The target is a bacterial KTSC domain-containing protein, or possibly one domain of it. The binder is a 126-residue nanobody (VHH).

Target sequence: MKEIESYKLGKVQVTISETEKENKLLVECFDGEYKSDFMVSKYEYENYRRLMNQRITRAFSGESDGD

Starting nanobody: EVQLVESGGGLVQPGGSLRLSCAASGRTFSRYDMAWFRQAPGQEREFVAGISWDGDFTLYADSVRGRFTNSRDNSKNTLYLQMNSLRAEDTAVYYCAATSRRSVFGGQSEGNYDYWGQGTLVTVSS

Folding the sequences together gives this model.
Amino acid sequence: MKEIESYKLGKVQVTISETEKENKLLVECFDGEYKSDFMVSKYEYENYRRLMNQRITRAFSGESDGD
Amino acid sequence: EVQLVESGGGLVQPGGSLRLSCAASGRTFSRYDMAWFRQAPGQEREFVAGISWDGDFTLYADSVRGRFTNSRDNSKNTLYLQMNSLRAEDTAVYYCAATSRRSVFGGQSEGNYDYWGQGTLVTVSS
Repeated sequence: MKEIESYKLGKVQVTISETEKENKLLVECFDGEYKSDFMVSKYEYENYRRLMNQRITRAFSGESDGD
Repeated sequence: EVQLVESGGGLVQPGGSLRLSCAASGRTFSRYDMAWFRQAPGQEREFVAGISWDGDFTLYADSVRGRFTNSRDNSKNTLYLQMNSLRAEDTAVYYCAATSRRSVFGGQSEGNYDYWGQGTLVTVSS
């Protein structure tokens, strides 16, 4: 497990690591209180960063999932 | 929670077409990124096509790009996979999968999906 990148989105610390699967990366998110993680492919990491970050921001905003 | 039920599988000749449906029940359909995965005997389950909860983003495995079309109708709580130009290697059980609001991103990684249907068999044989 090898970290390749980390950054902040507001209060959310995002850490992206290589996994034992060659084409898969682990995305770990932590805002000091809540944790969430998920997997992305290298293709998704390279091409869909803006979408990924928008989804992280929504998940940690505390908004009701009304729709 | 959410229940997913696939339908539309069957036997078809190479070059033929099928349309798979995945009916979602329970919580509102509009909350979920969704995808189709498939598994042939003796193989690992593989990603086929994914679609975002708002329908604005789709992703396809290279092996199906240009032949399969993934779409969703949130008013009917239904995910569709239109499969054209079918080949023998498309033979598999096809699974519908959905994230929950706890999942940040669905995409092509099966571990991100919380809800799974029981599958529908597609057989492509001459």

The site on the target spans strand residues (K24, S36, F38 to S41), a helical stretch (Y43 to A59) and a loop (D65 to D67). Numbering runs sequentially along each chain, without an antibody scheme.

All structures and outcomes here are computed predictions about the interface, not measurements. Each variant makes one replacement in the parent sequence, meaning the best nanobody so far.

## Variant 1: position 105

Is the F105→W variant predicted to bind the target more tightly than the parent sequence?

Result: Yes, far more tightly. In CDR3, F105 rests against target F38, V40, E44 and L51. Tryptophan keeps these, reaches Y48, M52 and R55, and hydrogen-bonds to E44, while the backbone of binder V104 gains a hydrogen bond to R55. The larger ring probably fills this mostly hydrophobic pocket better. This variant becomes the parent sequence.

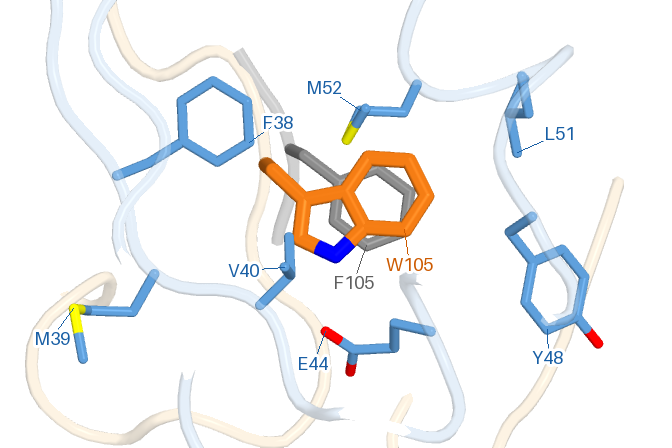
F105→W near target F38, V40, E44, Y48, L51 and M52, with the old side chain gray, the new one orange and target residues blue. Dashes in these pictures mark polar contacts in a single prediction; the text counts only contacts that most of the models share.

## Variant 2: position 101

If the parent sequence acquires R101→G, which way does predicted binding move?

Result: Probably nowhere. This CDR3 arginine hydrogen-bonds to the backbone of target D67. Glycine makes no lasting contact, and binder N112 stops resting against target M39. The bond to the loop seems to contribute little, and the parent sequence stands.

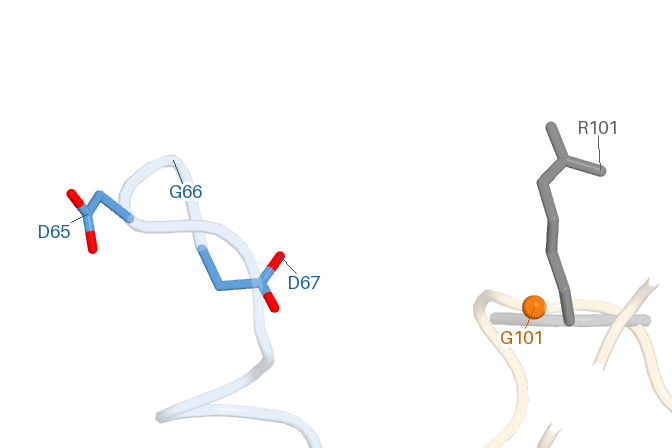
R101→G beside target D65, G66 and D67.

## Variant 3: position 105

Is W105→N a neutral change for predicted binding?

Result: No, it is highly detrimental. The model finds no reliable bound arrangement. Small, polar asparagine presumably cannot replace the ring's broad contact with target F38, V40, L51 and M52. W105 stays.

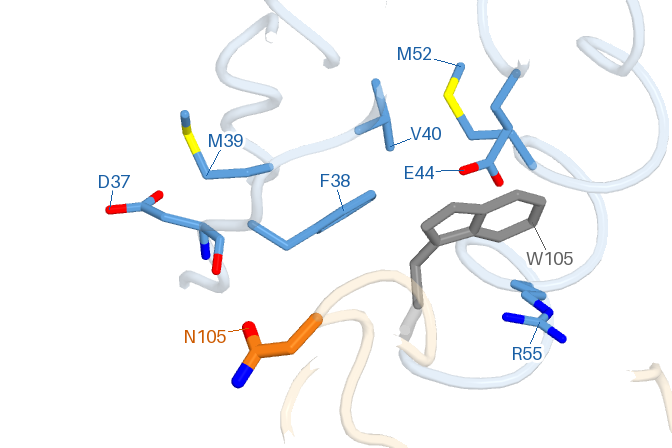
W105→N among target F38, V40, E44, M52 and R55.

## Variant 4: position 28

Does T28→I improve or worsen predicted binding?

Result: Neither; it looks neutral. T28 in CDR1 only grazes target D67. Isoleucine finds no steady partner, and binder R31 loses its contact with target D65. The position appears peripheral, and threonine stays.

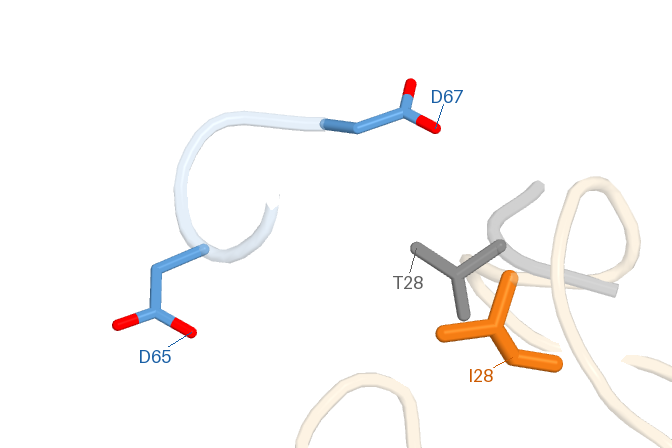
T28→I near target D65 and D67.

## Variant 5: position 112

Is the N112→I variant expected to bind more tightly than the parent sequence?

Result: No; predicted binding is much weaker. N112 in CDR3 lies against target M39 and hydrogen-bonds to its backbone. Isoleucine's side chain cannot make that bond, which may explain why the variant has no dependable placement. It is dropped.

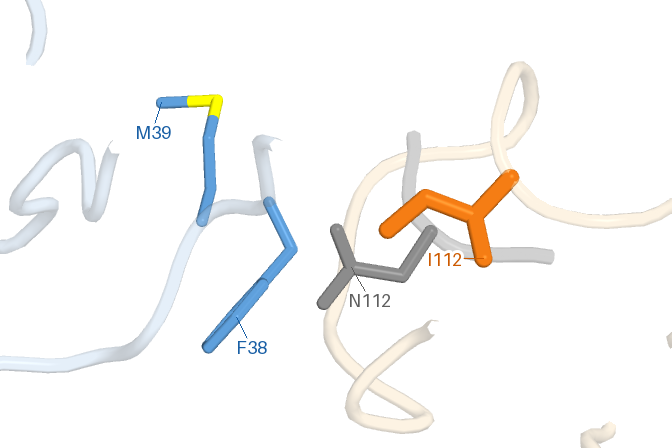
N112→I beside target F38 and M39.

## Variant 6: position 57

Suppose the parent sequence takes on F57→H: where does modelled binding go?

Result: Sharply downward, most likely. Both rings at this CDR2 position touch target Y48 and L51, so the contacts alone do not explain the drop. Histidine may be too polar for this hydrophobic patch, and it is not kept.

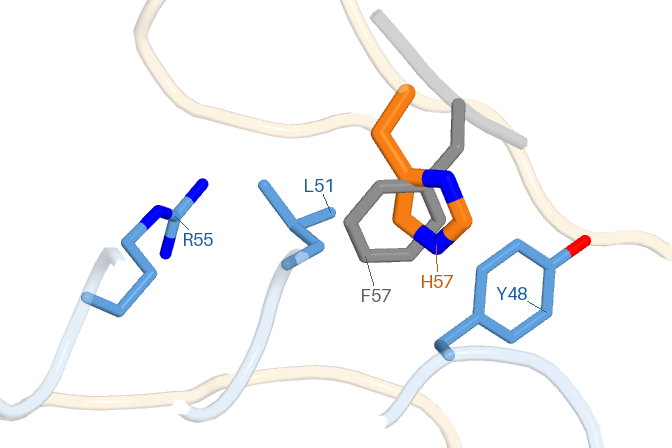
F57→H near target Y48, L51 and R55.

## Variant 7: position 112

As far as predicted binding goes, is N112→Y neutral?

Result: No, it is very harmful, and the model cannot settle on a complex. Like isoleucine, tyrosine lacks the compact amide that probably suits the backbone of target M39. N112 stays.

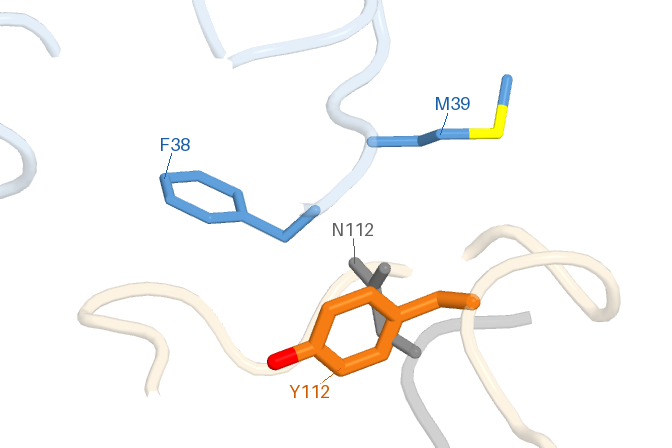
N112→Y beside target F38 and M39.

## Variant 8: position 33

Can you tell me whether D33→H improves or worsens computed binding?

Result: It worsens it. D33 in CDR1 forms a salt bridge with target R55, which histidine only brushes. Binder V104 also loses its backbone hydrogen bond to R55. A new salt bridge between binder R101 and target D65 apparently does not compensate, so aspartate stays.

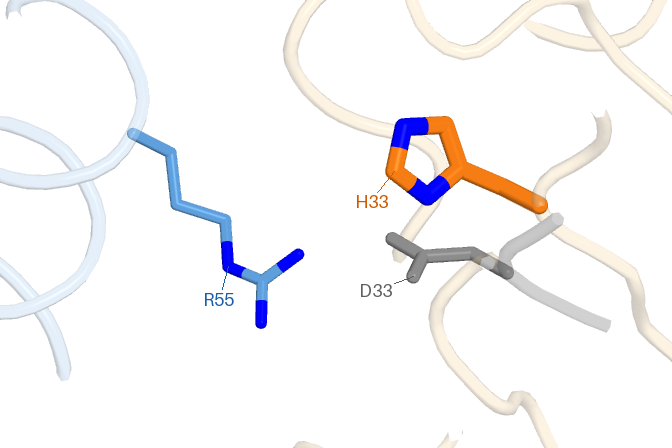
D33→H facing target R55.

## Variant 9: position 59

Does the L59→W variant bind more tightly than the parent sequence in the model?

Result: No; predicted binding is weaker. L59 in CDR2 sits against target E44 and Y48. Tryptophan keeps only Y48, and binder Q108 fits less closely against target S41. The ring may be too bulky here, and it is not adopted.

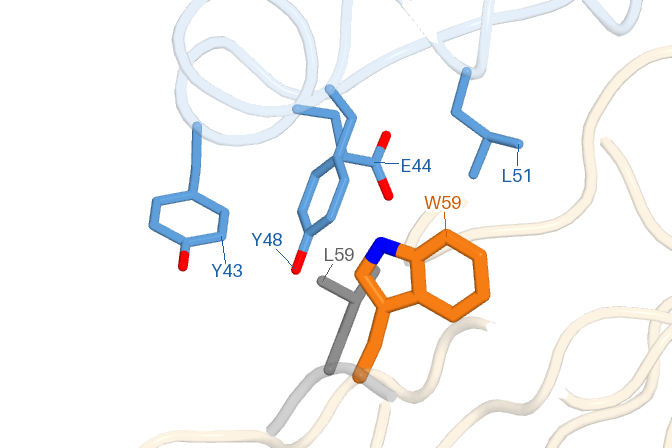
L59→W near target Y43, E44, Y48 and L51.

## Variant 10: position 109

Were the parent sequence to acquire S109→R, which way would predicted binding move?

Result: Steeply downward, most likely. S109 in CDR3 nestles against target M39, and with arginine no credible complex emerges. A long, positive side chain might crowd the strand or repel nearby target K24. Serine stays.

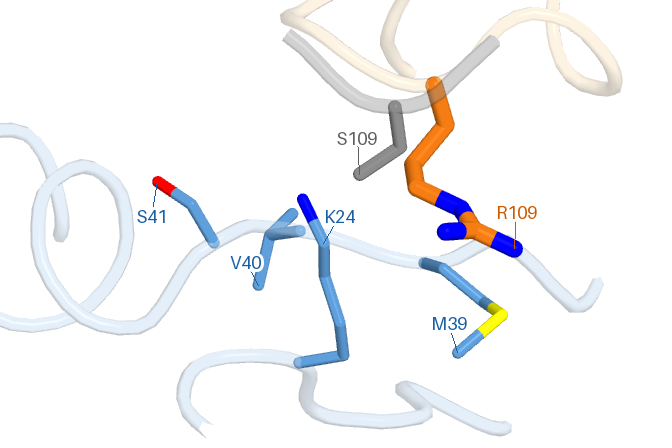
S109→R near target K24, M39, V40 and S41.

## Variant 11: position 105

Is W105→Q expected to be neutral for binding?

Result: No, the predicted loss is large, with no trustworthy binding position. Glutamine could in principle hydrogen-bond to target E44, but it lacks the broad ring that seems to anchor the binder. W105 stays.

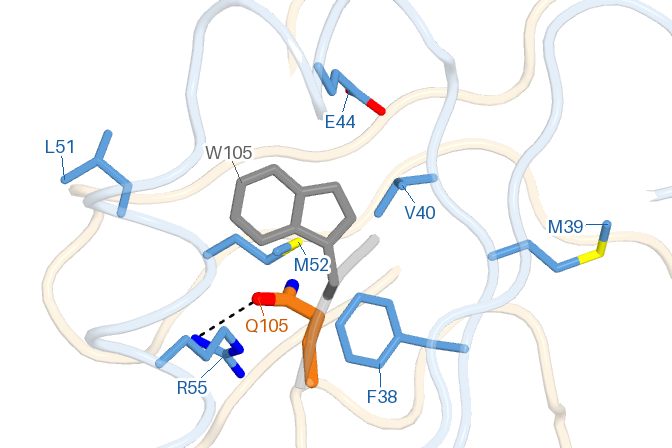
W105→Q among target F38, V40, E44, L51, M52 and R55.

## Variant 12: position 105

Is W105→I predicted to improve or worsen binding?

Result: It worsens it greatly, leaving the complex uncertain. Isoleucine is hydrophobic, but it is smaller than either ring and cannot hydrogen-bond to target E44 as tryptophan does. Hydrophobicity alone appears insufficient, and the variant is dropped.

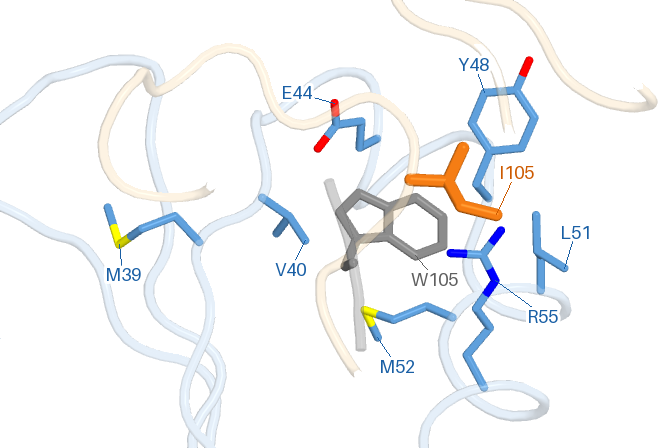
W105→I, laid onto the earlier design's pose, near target V40, E44, Y48, L51, M52 and R55.

## Variant 13: position 59

Compared with the parent sequence, is the L59→K variant predicted to bind more tightly?

Result: No; binding is computed to be far weaker, with no convincing fit. Although target E44 offers an opposite charge, leucine's compact, nonpolar contact with E44 and Y48 seems to matter more. L59 stays.

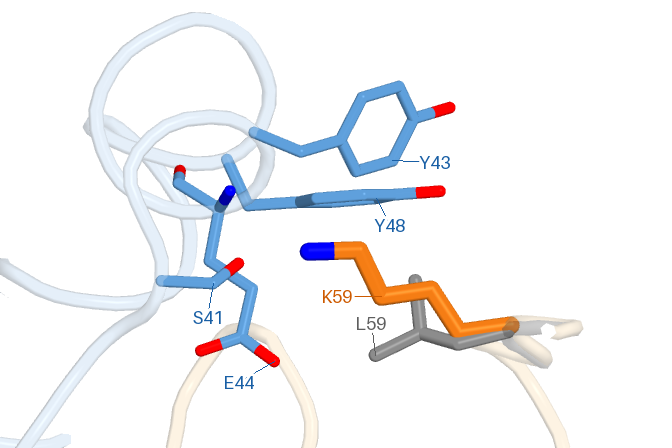
L59→K, laid onto the earlier design's pose, near target S41, Y43, E44 and Y48.

## Variant 14: position 107

If G107→K enters the parent sequence, where does expected binding go?

Result: Far downward, most likely, and the model cannot place the binder reliably. G107 has only a glancing contact with target E44, which does not explain the loss. CDR3 may need glycine's small size or backbone freedom here, so it stays.

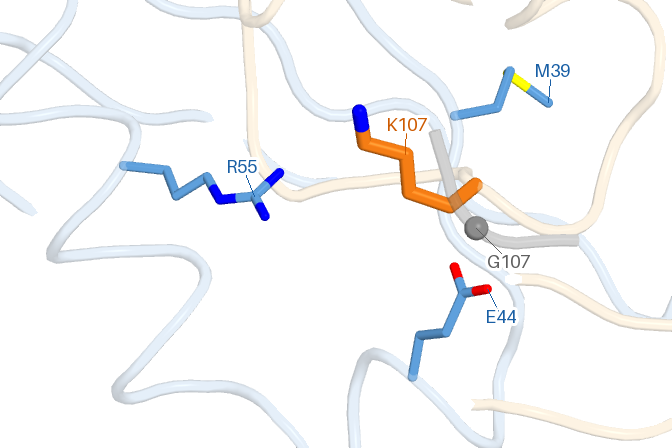
G107→K, laid onto the earlier design's pose, near target M39, E44 and R55.

## Variant 15: position 57

Is F57→L a neutral change for modelled binding?

Result: No, it is beneficial. Leucine keeps the contacts with target Y48 and L51. Binder D56 now also touches L51, while binder R31 leaves target D65. Set beside histidine, this suggests that the patch prefers a nonpolar side chain and needs no ring. This variant becomes the parent sequence.

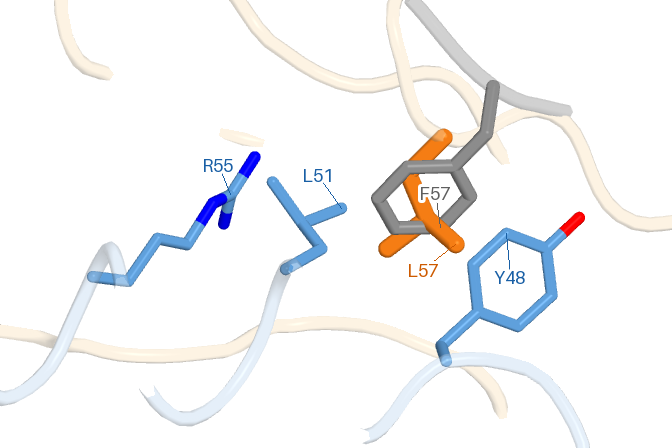
F57→L near target Y48, L51 and R55.

## Variant 16: position 108

Does Q108→D help or hurt predicted binding?

Result: Neither; it looks neutral. Aspartate keeps this CDR3 residue's hydrogen bond to target S41 and its backbone bonds to K24 and E44. It adds a salt bridge with K24, but puts negative charge near E44 and gives up glutamine's snug fit against S41 and E44. Binder L59 also loses target Y48, and binder R101 its hydrogen bond to the D65 backbone. Gains and losses may cancel, and Q108 stays.

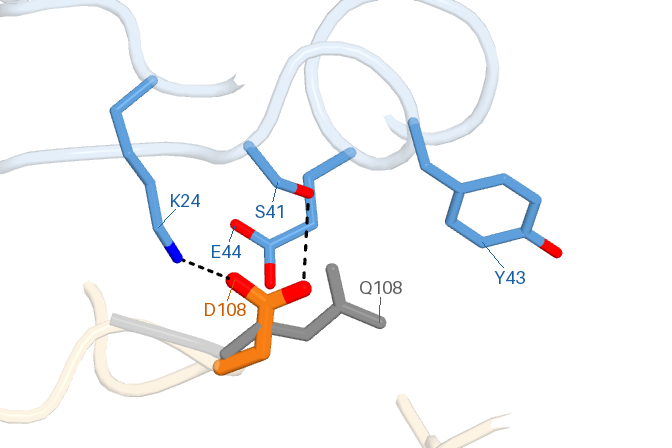
Q108→D near target K24, S41, Y43 and E44.

## What the target wants

The best design overall carries F105→W and F57→L. It is predicted to bind far better than the starting nanobody, with moderate confidence in the modelled interface.

Final nanobody: EVQLVESGGGLVQPGGSLRLSCAASGRTFSRYDMAWFRQAPGQEREFVAGISWDGDLTLYADSVRGRFTNSRDNSKNTLYLQMNSLRAEDTAVYYCAATSRRSVWGGQSEGNYDYWGQGTLVTVSS

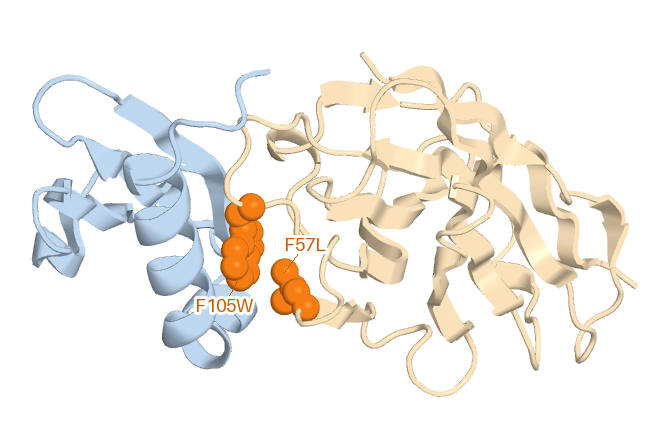
The final complex, with the target pale blue, the binder pale orange and the side chains that differ from the start as orange spheres.

The predictions favor a large aromatic residue at binder position 105, with tryptophan the best tried, in the pocket lined by target F38, V40, Y48, L51 and M52. They favor leucine at 57 and 59 against the helical surface around target Y48, and a negative charge at 33 facing target R55. Near the target's strands, they favor keeping N112, S109 and G107. Position 108 accepts glutamine or aspartate, while 28 and 101, near the target's acidic loop, tolerate the replacements tried.

They argue against smaller, nonaromatic side chains at 105, histidine at 33 or 57, tryptophan or lysine at 59, long positive side chains at 107 or 109, and giving up the amide at 112.